# Substitutions in an antibody Fv against a Pseudomonas lipoprotein

Target, a Pseudomonas lipoprotein or one domain of it: MLKNIVAVIAFACAPAWAAKTPEPFTGIDYSGRYECNGKDSHIGAFKGVVDMQLNAKQSTGKYGAYSFILTLEDKSRYDGFAAATSDILAVYFAHTDPALKDYGIGVAQLVPTPEGKASFIKYYYGPEYEGGGHGMEHCVRS

Starting Fv, with heavy (H:) and light (L:) chains each numbered sequentially: VH: QVQLVQSGAEVKKPGASVKVSCKASGYGSTKHVAHWVRQAPGQGLEWMGYIITEKGITKYNEKFKGKATMTSDTSASTAYMELSSLRSDDTAVYYCARILPDSEGAFGYWGQGTTVTVSS VL: DIVMTQSPSTLSASVGDRVTITCKASQSVGLSLAWYQQKPGKAPKLLISDANTLQSGVPSRFSGSGSGTEFTLTISSLQPDDFATYFCQQYEESPPTFGQGTKLEIK

This is the structural model for those sequences.
């Protein structure tokens, strides 16, 4: 009698399978254009522009996935990706010419400016270019 | 240890050009960013720009755009700076320099300097 | 461009004296300031980076202080080897810019 209660099957299995639906992104959207001032171990002070765009399909809950494009004043371009929590940004970037071996990773603290604009302070590390290098960037969303 | 060795002194007439070289040597020196700094007689130092030797990418101080042209030969670990249409006020010592990486902007390594004298 | 202004332009002092050279920036450069020593016919030598970080091989009688817009190089007890010209340099923004120099002469 108890083993013939097919209703038990419906109770046990269906809700667990339905729970695999990805959560929508509910975090802060850091998409935008950022004006950046940095200091590099090879070139010293530099200016650049970062364009970040949320990839909504890859973002879930508080975690955001982003494209990341850095363009310097000398027209050098670095393409990459970022992942963010509410206050931490992790970045990969690479020069569009892979032969230069000019790529790296960065970690940034996401903070508002005193004026309330989104901003980040990023440390980056490039392991190969010119024998390895590093720098700091301060970026403020326009 | 990085060493920067520059070409010798030059005496030029107004209207001529000159090309100064800076060869990097020592371990870790074959690919680098060469900065150029000038010092007119009895004057301070002025940053002229840099060249990323492997990329051939340059940045010039606006003051020296059209006067200076930076090039490189990566296979020789050598950066070049050419000064065109020389005038008497281009008389200076020209240094190549390299940033001390930990400082992210201070020049820790300097060439011995190349004196360029422009006189009639 | 950030203008760096040094004072005094010339300083006369004797061996054993304590001397102070000041560098002022036209806008804040944080801690991104270097000090150089230059002797006649020689390239500049980096003494101090990050306003107060003494470079390897530089005597401990040299020290730097300050932040933002005002910086000081101090030599606590002058030695004969210290008579030279001194420059400050900011590297907070491009272009990096130098002070006009302070010539330290024997009295």
């Amino acid at each position: 009698m108890l083993k013939n209660i097919v209703a038990v099957i419906a109770f046990a299995c269906a809700p667990a399978w339905a729970a695999k639906t990805p959560e929508p992104f509910t975090g802060i959207d850091y998409s935008g254009r950022y004006e950046c001032n940095g200091k590099d171990s090879h070139i010293g002070a530099f200016k650049g522009v970062v364009d970040m765009q949320l990839n909504a399909k890859q973002s879930t809950g508080k975690y955001g996935a982003y494209s990341f494009i850095l363009t310097l004043e000398d027209k050098s371009r670095y393409d990459g990706f970022a992942a963010a929590t509410s206050d931490i940004l992790a970045v990969y970037f690479a020069h569009t010419d892979p032969a230069l071996k000019d790529y790296g990773i960065g970690v940034a603290q996401l903070v508002p400016t005193p004026e309330g604009k989104a901003s980040f302070i990023k440390y980056y590390y490039g392991p190969e270019y010119e024998g390895g290098g590093h720098g700091m960037e301060h970026c403020v969303r326009s | 240890q990085v060493q920067l060795v520059q070409s010798g002194a030059e005496v030029k007439k107004p209207g001529a050009s000159v090309k100064v070289s800076c060869k990097a040597s020592g371990y870790g020196s074959t690919k680098h960013v060469a900065h150029w700094v000038r010092q007119a007689p009895g004057q301070g130092l002025e940053w002229m720009g840099y060249i990323i030797t492997e990329k051939g990418i340059t940045k010039y101080n606006e003051k020296f755009k059209g006067k200076a042209t930076m090039t490189s030969d990566t296979s020789a670990s050598t950066a070049y700076m050419e000064l065109s249409s020389l005038r008497s006020d281009d008389t200076a010592v020209y240094y190549c320099a390299r940033i001390l990486p930990d400082s992210e902007g201070a020049f820790g390594y300097w060439g011995q300097g190349t004196t360029v004298t422009v006189s009639s | 461009d950030i203008v760096m202004t040094q004072s005094p332009s010339t300083l006369s002092a004797s061996v054993g004296d304590r001397v102070t050279i000041t560098c002022k920036a036209s806008q804040s450069v944080g801690l991104s300031l270097a000090w150089y020593q230059q002797k006649p016919g020689k390239a500049p030598k980096l003494l101090i980076s990050d306003a107060n970080t003494l470079q390897s091989g530089v005597p401990s009688r040299f020290s730097g202080s300050g932040s933002g817009t005002e910086f000081t190089l101090t030599i606590s007890s002058l030695q004969p080897d210290d008579f030279a010209t001194y420059f400050c340099q900011q590297y907070e923004e491009s272009p990096p810019t130098f002070g006009q120099g302070t010539k330290l002469e024997i009295k």

All structures and binding effects described here come from computation rather than measurement.

## H:Ile99Asn + L:Tyr91Arg + L:Ser94Lys

Predicted affinity decreases sharply for this mutant. In the starting Fv, H:Ile99 in CDR-H3 rests against the target's Ile43. In CDR-L3, L:Ser94 meets target Ala45, and L:Tyr91 grazes target Lys39 and Ala45.

The mutant cannot be placed reliably, so its contacts are unknown. A polar amide may suit Ile43 poorly, and added positive charges may repel Lys39. The starting Fv remains the parent sequence, the best design so far and the basis for the next mutant.

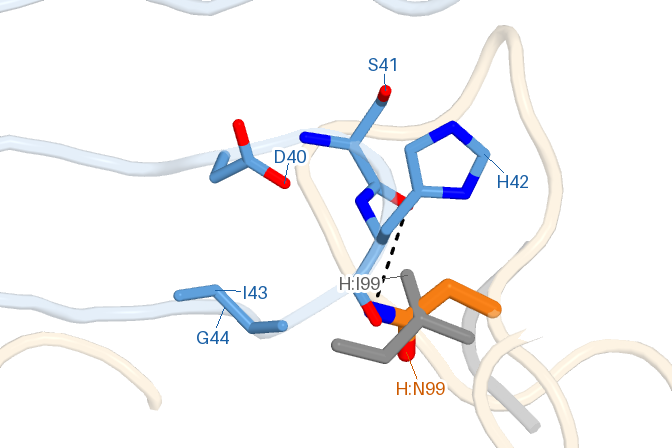
H:Ile99Asn near target His42, Ile43 and Gly44, with the old side chain gray, the new one orange and target residues blue. Each close-up shows one of several predicted models, with close polar atoms joined by dashes; a bond that most other predictions lack is treated as absent in the text.

## H:Thr58Asn

H:Thr58Asn leaves predicted affinity essentially unchanged. Neither threonine nor asparagine at this CDR-H2 position makes a lasting contact with the target, which probably explains why exchanging these small polar side chains matters little. The substitution is not kept.

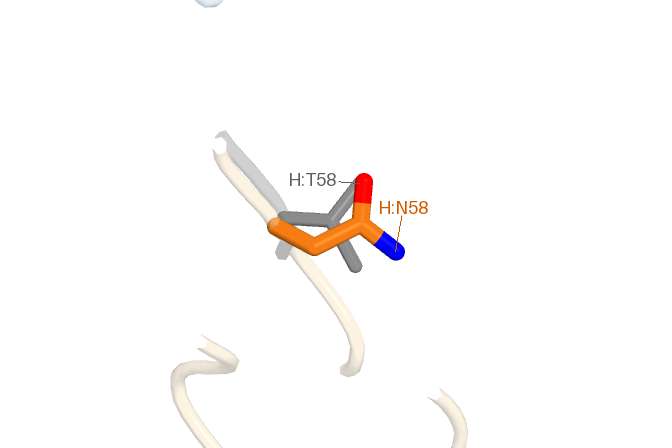
H:Thr58Asn, with no target residue near enough to be drawn.

## L:Ser32Thr + L:Tyr91Ala + L:Glu92Ser

Together these substitutions cause a large decrease in predicted affinity. The original residues gather around target Lys39: L:Ser32 in CDR-L1 hydrogen-bonds to it, L:Glu92 forms a salt bridge with it, and L:Tyr91 brushes it.

Removing the lysine's charge partner is a plausible cost, as is losing the aromatic ring, but there is no dependable model of the new complex. The parent sequence stays.

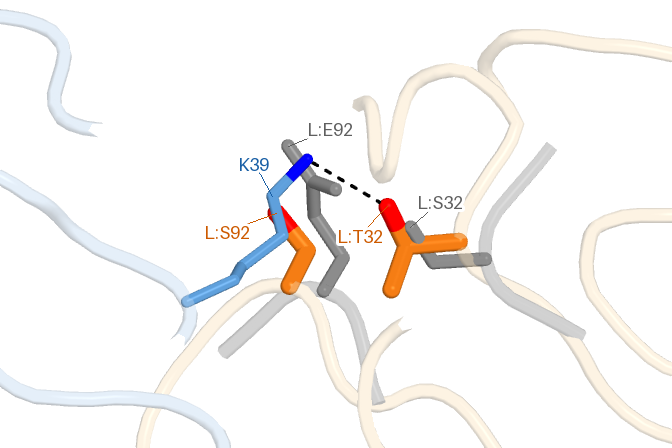
L:Glu92Ser and L:Ser32Thr beside target Lys39.

## H:Lys55Gln + H:Lys59Asn + L:Ser94Met

Predicted affinity falls steeply with this combination, which is set aside. In the parent sequence's CDR-H2, H:Lys55 lies against target Leu100 and Tyr129, while H:Lys59 forms a salt bridge with target Glu73.

Neutral asparagine cannot replace that charge pair, and methionine needs more room than serine beside target Ala45. Either could contribute, although the mutant's binding geometry is uncertain.

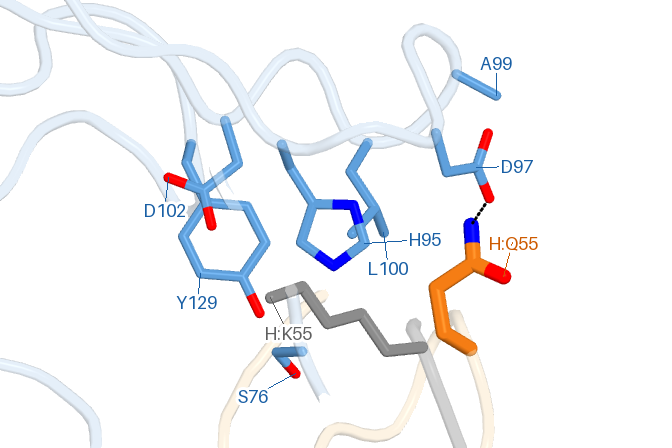
H:Lys55Gln among target residues including Leu100, Asp102 and Tyr129.

## H:His32Glu + H:Lys55Val + H:Pro101Leu

This mutant has far lower predicted affinity and is dropped. In the parent sequence, H:His32 and H:Pro101 make backbone hydrogen bonds to target Glu130 and His134, respectively.

Such bonds can survive a side-chain change, but replacing rigid proline may reshape CDR-H3. Glutamate also brings a like charge toward Glu130, and valine may not reach target Leu100 as H:Lys55 does. No reliable structure is available to test these ideas.

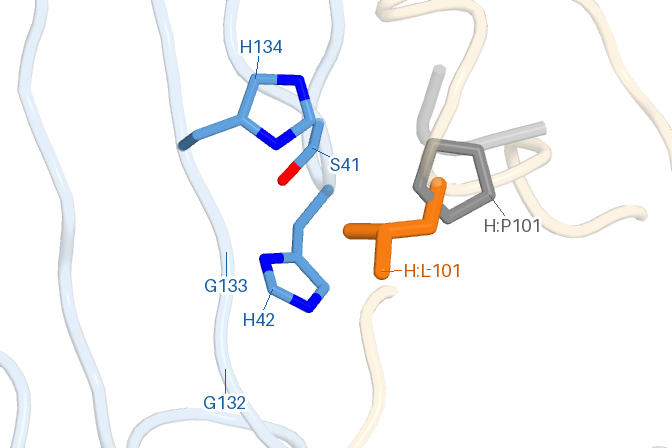
H:Pro101Leu near target Ser41, His42 and His134.

## H:Ile99Asn + H:Glu104Ile + L:Tyr91Gln

A large decrease in predicted affinity follows these substitutions, and none is kept. H:Glu104 in CDR-H3 normally lies against target Lys39, Asp40, His134 and Gly135, hydrogen-bonding to His134.

Isoleucine cannot make that bond, while the other changes remove a hydrophobic partner of target Ile43 and the ring at L:91. With the new contacts unresolved, the loss cannot be assigned to one position.

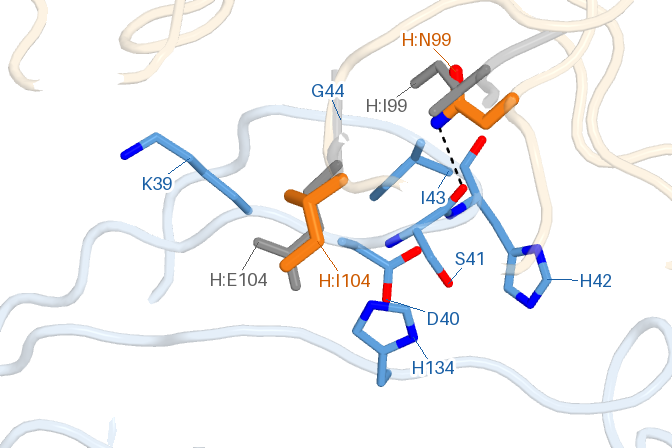
H:Glu104Ile and H:Ile99Asn beside target Lys39, Asp40, Ile43 and His134.

## H:His32Ala + H:Glu104Lys + L:Tyr91Trp

Predicted affinity decreases greatly, so the parent sequence stands. Lysine reverses the charge at H:104, next to both Asp40 and Lys39 of the target. Tryptophan enlarges L:91, and alanine strips the ring from H:32, whose backbone bonds to target Glu130. Repulsion or crowding near Lys39 is possible, but the mutant settles into no clear binding arrangement.

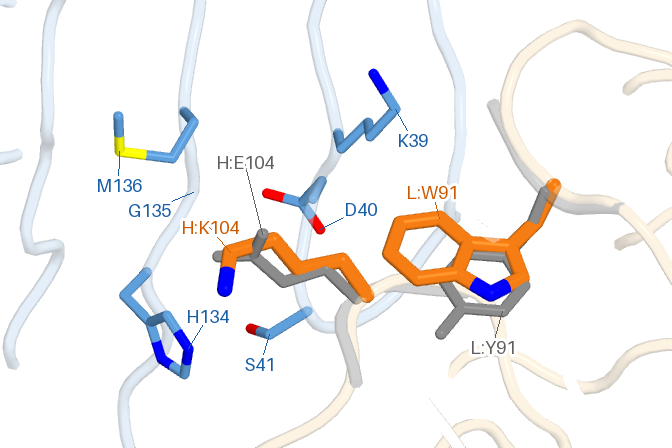
H:Glu104Lys and L:Tyr91Trp near target Lys39, Asp40 and His134.

## H:His35Val

H:His35Val alone sharply decreases predicted affinity and is discarded. This CDR-H1 histidine hydrogen-bonds to the backbone of target His42 and sits against target Ile43.

Valine is shorter, and its side chain cannot form hydrogen bonds. Although its contacts cannot be modelled with confidence, the result suggests that this site needs histidine's reach or polarity.

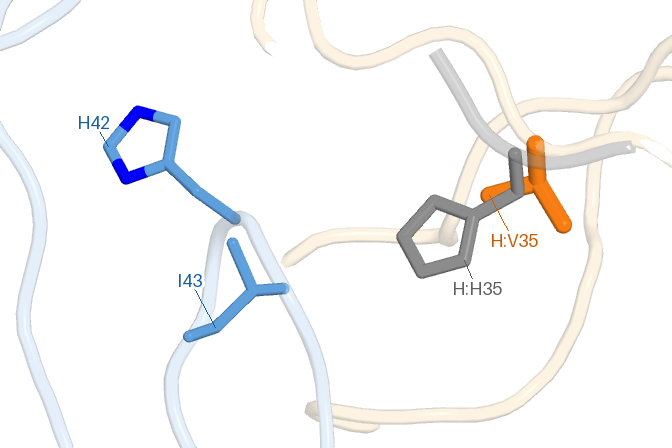
H:His35Val beside target His42 and Ile43.

## H:Glu104Met

With H:Glu104Met, predicted affinity increases. Methionine gives up glutamate's hydrogen bond to target His134, yet keeps contact with Lys39, Asp40, His134 and Gly135 and adds Ser41 and Met136.

A flexible, neutral side chain probably fits this patch better, avoiding both a negative charge beside Asp40 and the cost of stripping water from a carboxylate. A hydrogen bond can thus be worth trading away. This mutant becomes the parent sequence.

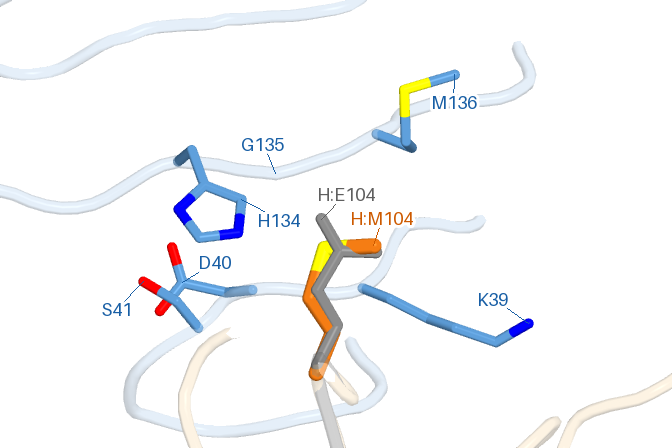
H:Glu104Met among target Lys39, Asp40, Ser41, His134, Gly135 and Met136.

## L:Tyr91Arg

Against the new parent sequence, L:Tyr91Arg shows a large decrease in predicted affinity. Arginine, like tyrosine, only skims target Lys39 and Ala45, so its direct contacts explain little.

Elsewhere, however, H:Met104 loses contact with target Asp40 and Ser41. The tyrosine may help hold CDR-H3 in position, and it is retained.

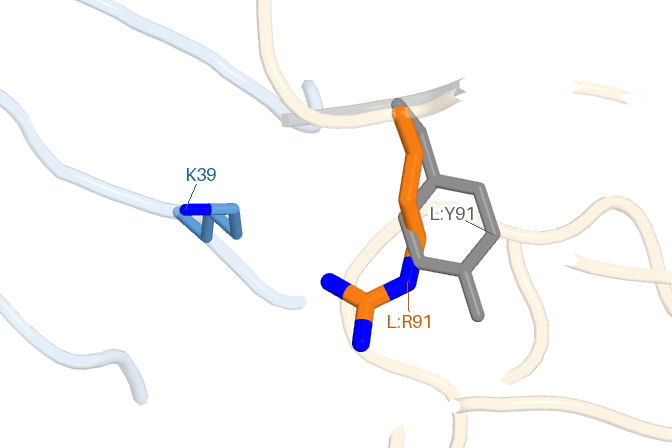
L:Tyr91Arg near target Lys39.

## H:Pro101Val

Predicted affinity decreases with H:Pro101Val. In the current parent sequence, proline makes only glancing contact with target Ser41 and His134, and valine keeps just the latter.

So small a difference hardly explains the result. Proline restricts backbone motion, and its value may lie in shaping CDR-H3. It stays in place.

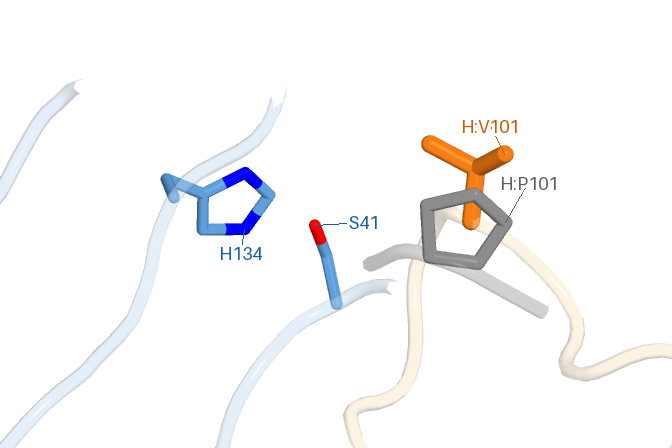
H:Pro101Val beside target Ser41 and His134.

## H:Lys55Trp + H:Ile57Thr + H:Pro101Leu

This set lowers predicted affinity greatly and is not carried forward. In the parent sequence, H:Lys55 touches target Leu100 and Tyr129, and H:Ile57 touches target Asp74.

Tryptophan replaces a flexible, charged chain with a bulky ring, threonine offers less nonpolar surface, and leucine removes proline's constraint. Any of these might disturb the fit, but the modelled complex is too uncertain to say.

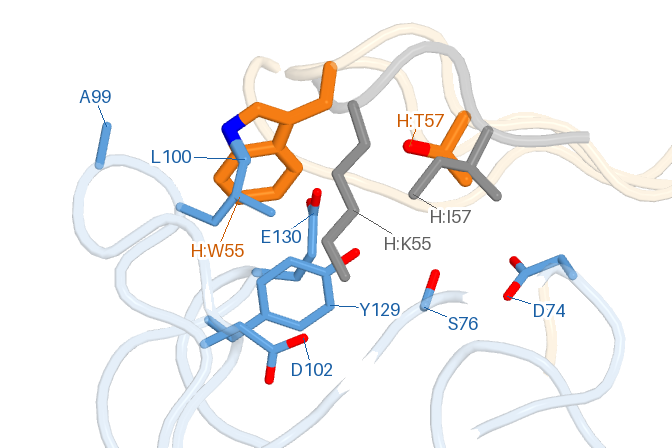
H:Lys55Trp and H:Ile57Thr near target Asp74, Leu100 and Tyr129.

## H:Val33Thr + L:Glu93Tyr + L:Ser94Tyr

Predicted affinity increases for this mutant. At H:33 in CDR-H1, threonine keeps valine's contact with target His42, loses Ile43, and hydrogen-bonds to Glu130 through both backbone and side chain.

In CDR-L3, the old residues only graze target Ala45, whereas L:Tyr93 reaches Asn37 and L:Tyr94 covers Ala45 and Phe46. Elsewhere, H:Ile57 gains target Leu100 and H:Met104 loses Ser41. The broader aromatic surfaces or the new bonds could explain the gain. All three substitutions enter the parent sequence.

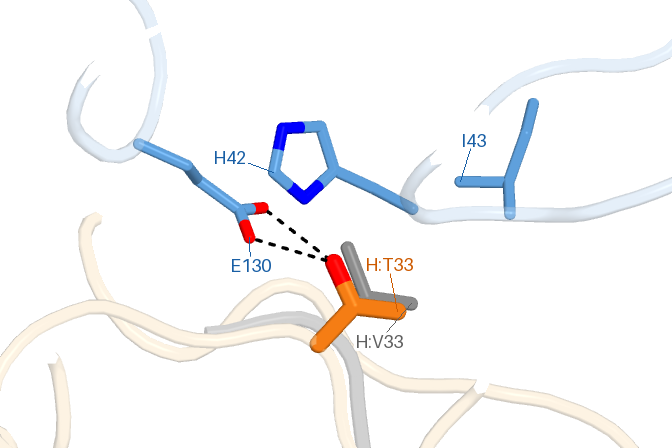
H:Val33Thr beside target His42, Ile43 and Glu130.

## H:Tyr50Val + H:Ile99Trp + H:Met104Asn

The result is a steep decrease in predicted affinity, leaving the parent sequence unchanged. H:Tyr50 and H:Ile99 both normally press against target Ile43, so shrinking one and enlarging the other may spoil their fit. Asparagine is also shorter and more polar than the methionine that reaches target Met136. These remain guesses without a trustworthy mutant structure.

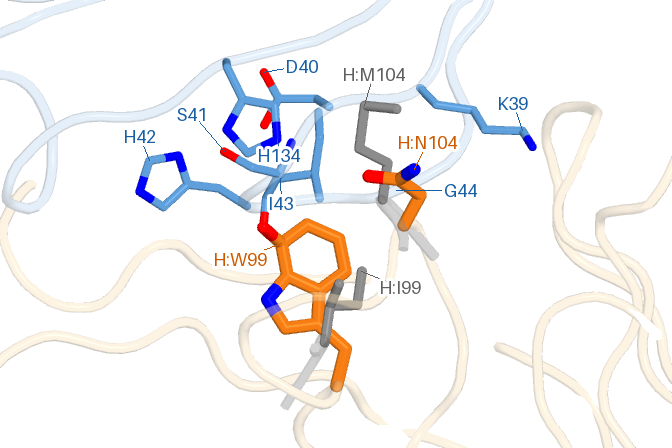
H:Met104Asn and H:Ile99Trp near target Lys39, Asp40, Ile43 and His134.

## H:Thr33Ser + H:Lys55Arg + H:Ile99Ser

Here predicted affinity drops far below that of the parent sequence, which is retained. Two changes are conservative: serine keeps the hydroxyl that H:Thr33 offers target Glu130, and arginine keeps the charge of H:Lys55 beside target Leu100.

H:Ile99Ser removes much of a hydrophobic side chain next to target Ile43. It is a natural suspect, but it is not tested alone and the new contacts are undetermined.

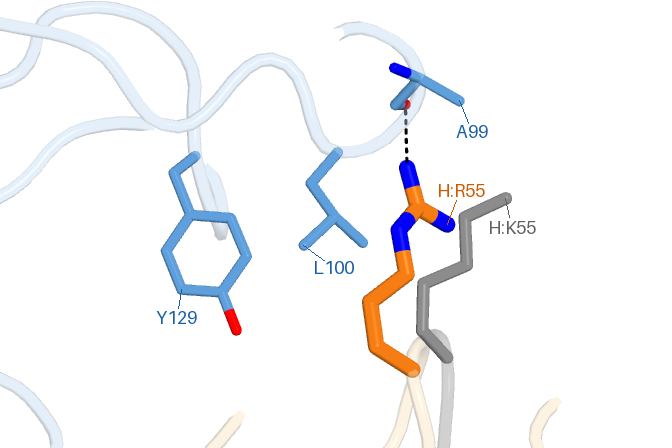
H:Lys55Arg near target Ala99, Leu100 and Tyr129.

## H:Thr33Val + H:Glu54His + H:Asp102Glu

An increase in predicted affinity accompanies these substitutions. Restoring H:Val33 trades threonine's bonds to target Glu130 for contact with Ile43 and Tyr129, while keeping His42. H:Glu54 has no persistent target contact, whereas H:His54 hydrogen-bonds to Glu128 and leans on Tyr129. At H:102, either acid only brushes target His134.

Nearby, H:Tyr27 and H:Gly28 gain hydrogen bonds to target Glu130, while H:Ile52 loses Tyr129 and H:Ile57 loses Leu100. Histidine plausibly suits this acidic target loop better than glutamate, though its effect is not isolated. All three substitutions are kept.

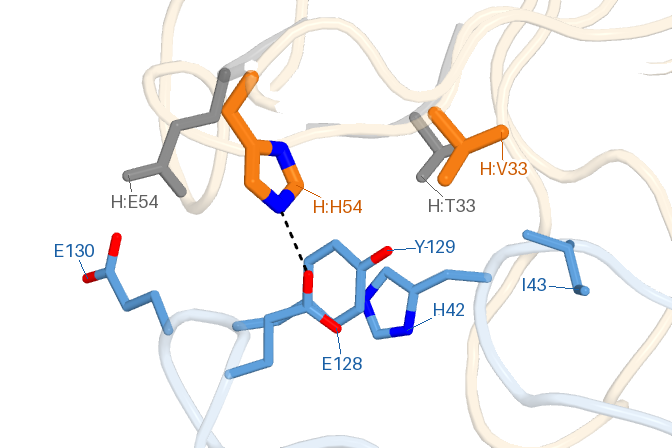
H:Thr33Val and H:Glu54His beside target His42, Ile43, Glu128, Tyr129 and Glu130.

## The final design and what this target wants

The best design overall: VH: QVQLVQSGAEVKKPGASVKVSCKASGYGSTKHVAHWVRQAPGQGLEWMGYIITHKGITKYNEKFKGKATMTSDTSASTAYMELSSLRSDDTAVYYCARILPESMGAFGYWGQGTTVTVSS VL: DIVMTQSPSTLSASVGDRVTITCKASQSVGLSLAWYQQKPGKAPKLLISDANTLQSGVPSRFSGSGSGTEFTLTISSLQPDDFATYFCQQYEYYPPTFGQGTKLEIK

It differs from the start by H:Glu54His + H:Asp102Glu + H:Glu104Met + L:Glu93Tyr + L:Ser94Tyr. Its predicted affinity is far higher, and its interface is modelled with confidence.

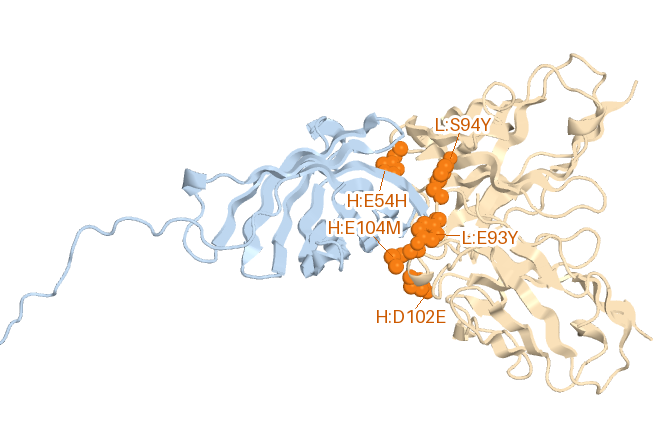
The whole final complex, with the target pale blue, the binder pale orange and side chains that differ from the start as orange spheres.

The predictions favor surrounding target Ile43 with nonpolar and aromatic side chains: H:Val33, H:Tyr50, H:Ile52 and H:Ile99, with H:His35 bonding to the neighboring His42 backbone. At H:104, they favor flexible, neutral methionine over glutamate, the only gain traced to a single substitution.

The target's acidic residues are matched by hydrogen-bond donors and positive charges. H:His54 meets Glu128, H:Lys55 pairs with Asp102 and Glu128, H:Lys59 pairs with Glu73, and H:Tyr27 and H:Gly28 bond to Glu130. Target Lys39 is held by polar L:Ser32 and acidic L:Glu92, while tyrosines at L:93 and L:94 cover target Asn37, Ala45 and Phe46. Support for these choices comes from modelled contacts and combined substitutions.

The predictions argue most directly against valine at H:35 or H:101 and arginine at L:91. They also disfavor every tested combination that replaces H:Ile99 or H:Lys55. Finally, they favor keeping L:Tyr91 and H:Pro101, which may shape the binding loops even when their own contact with the target is slight.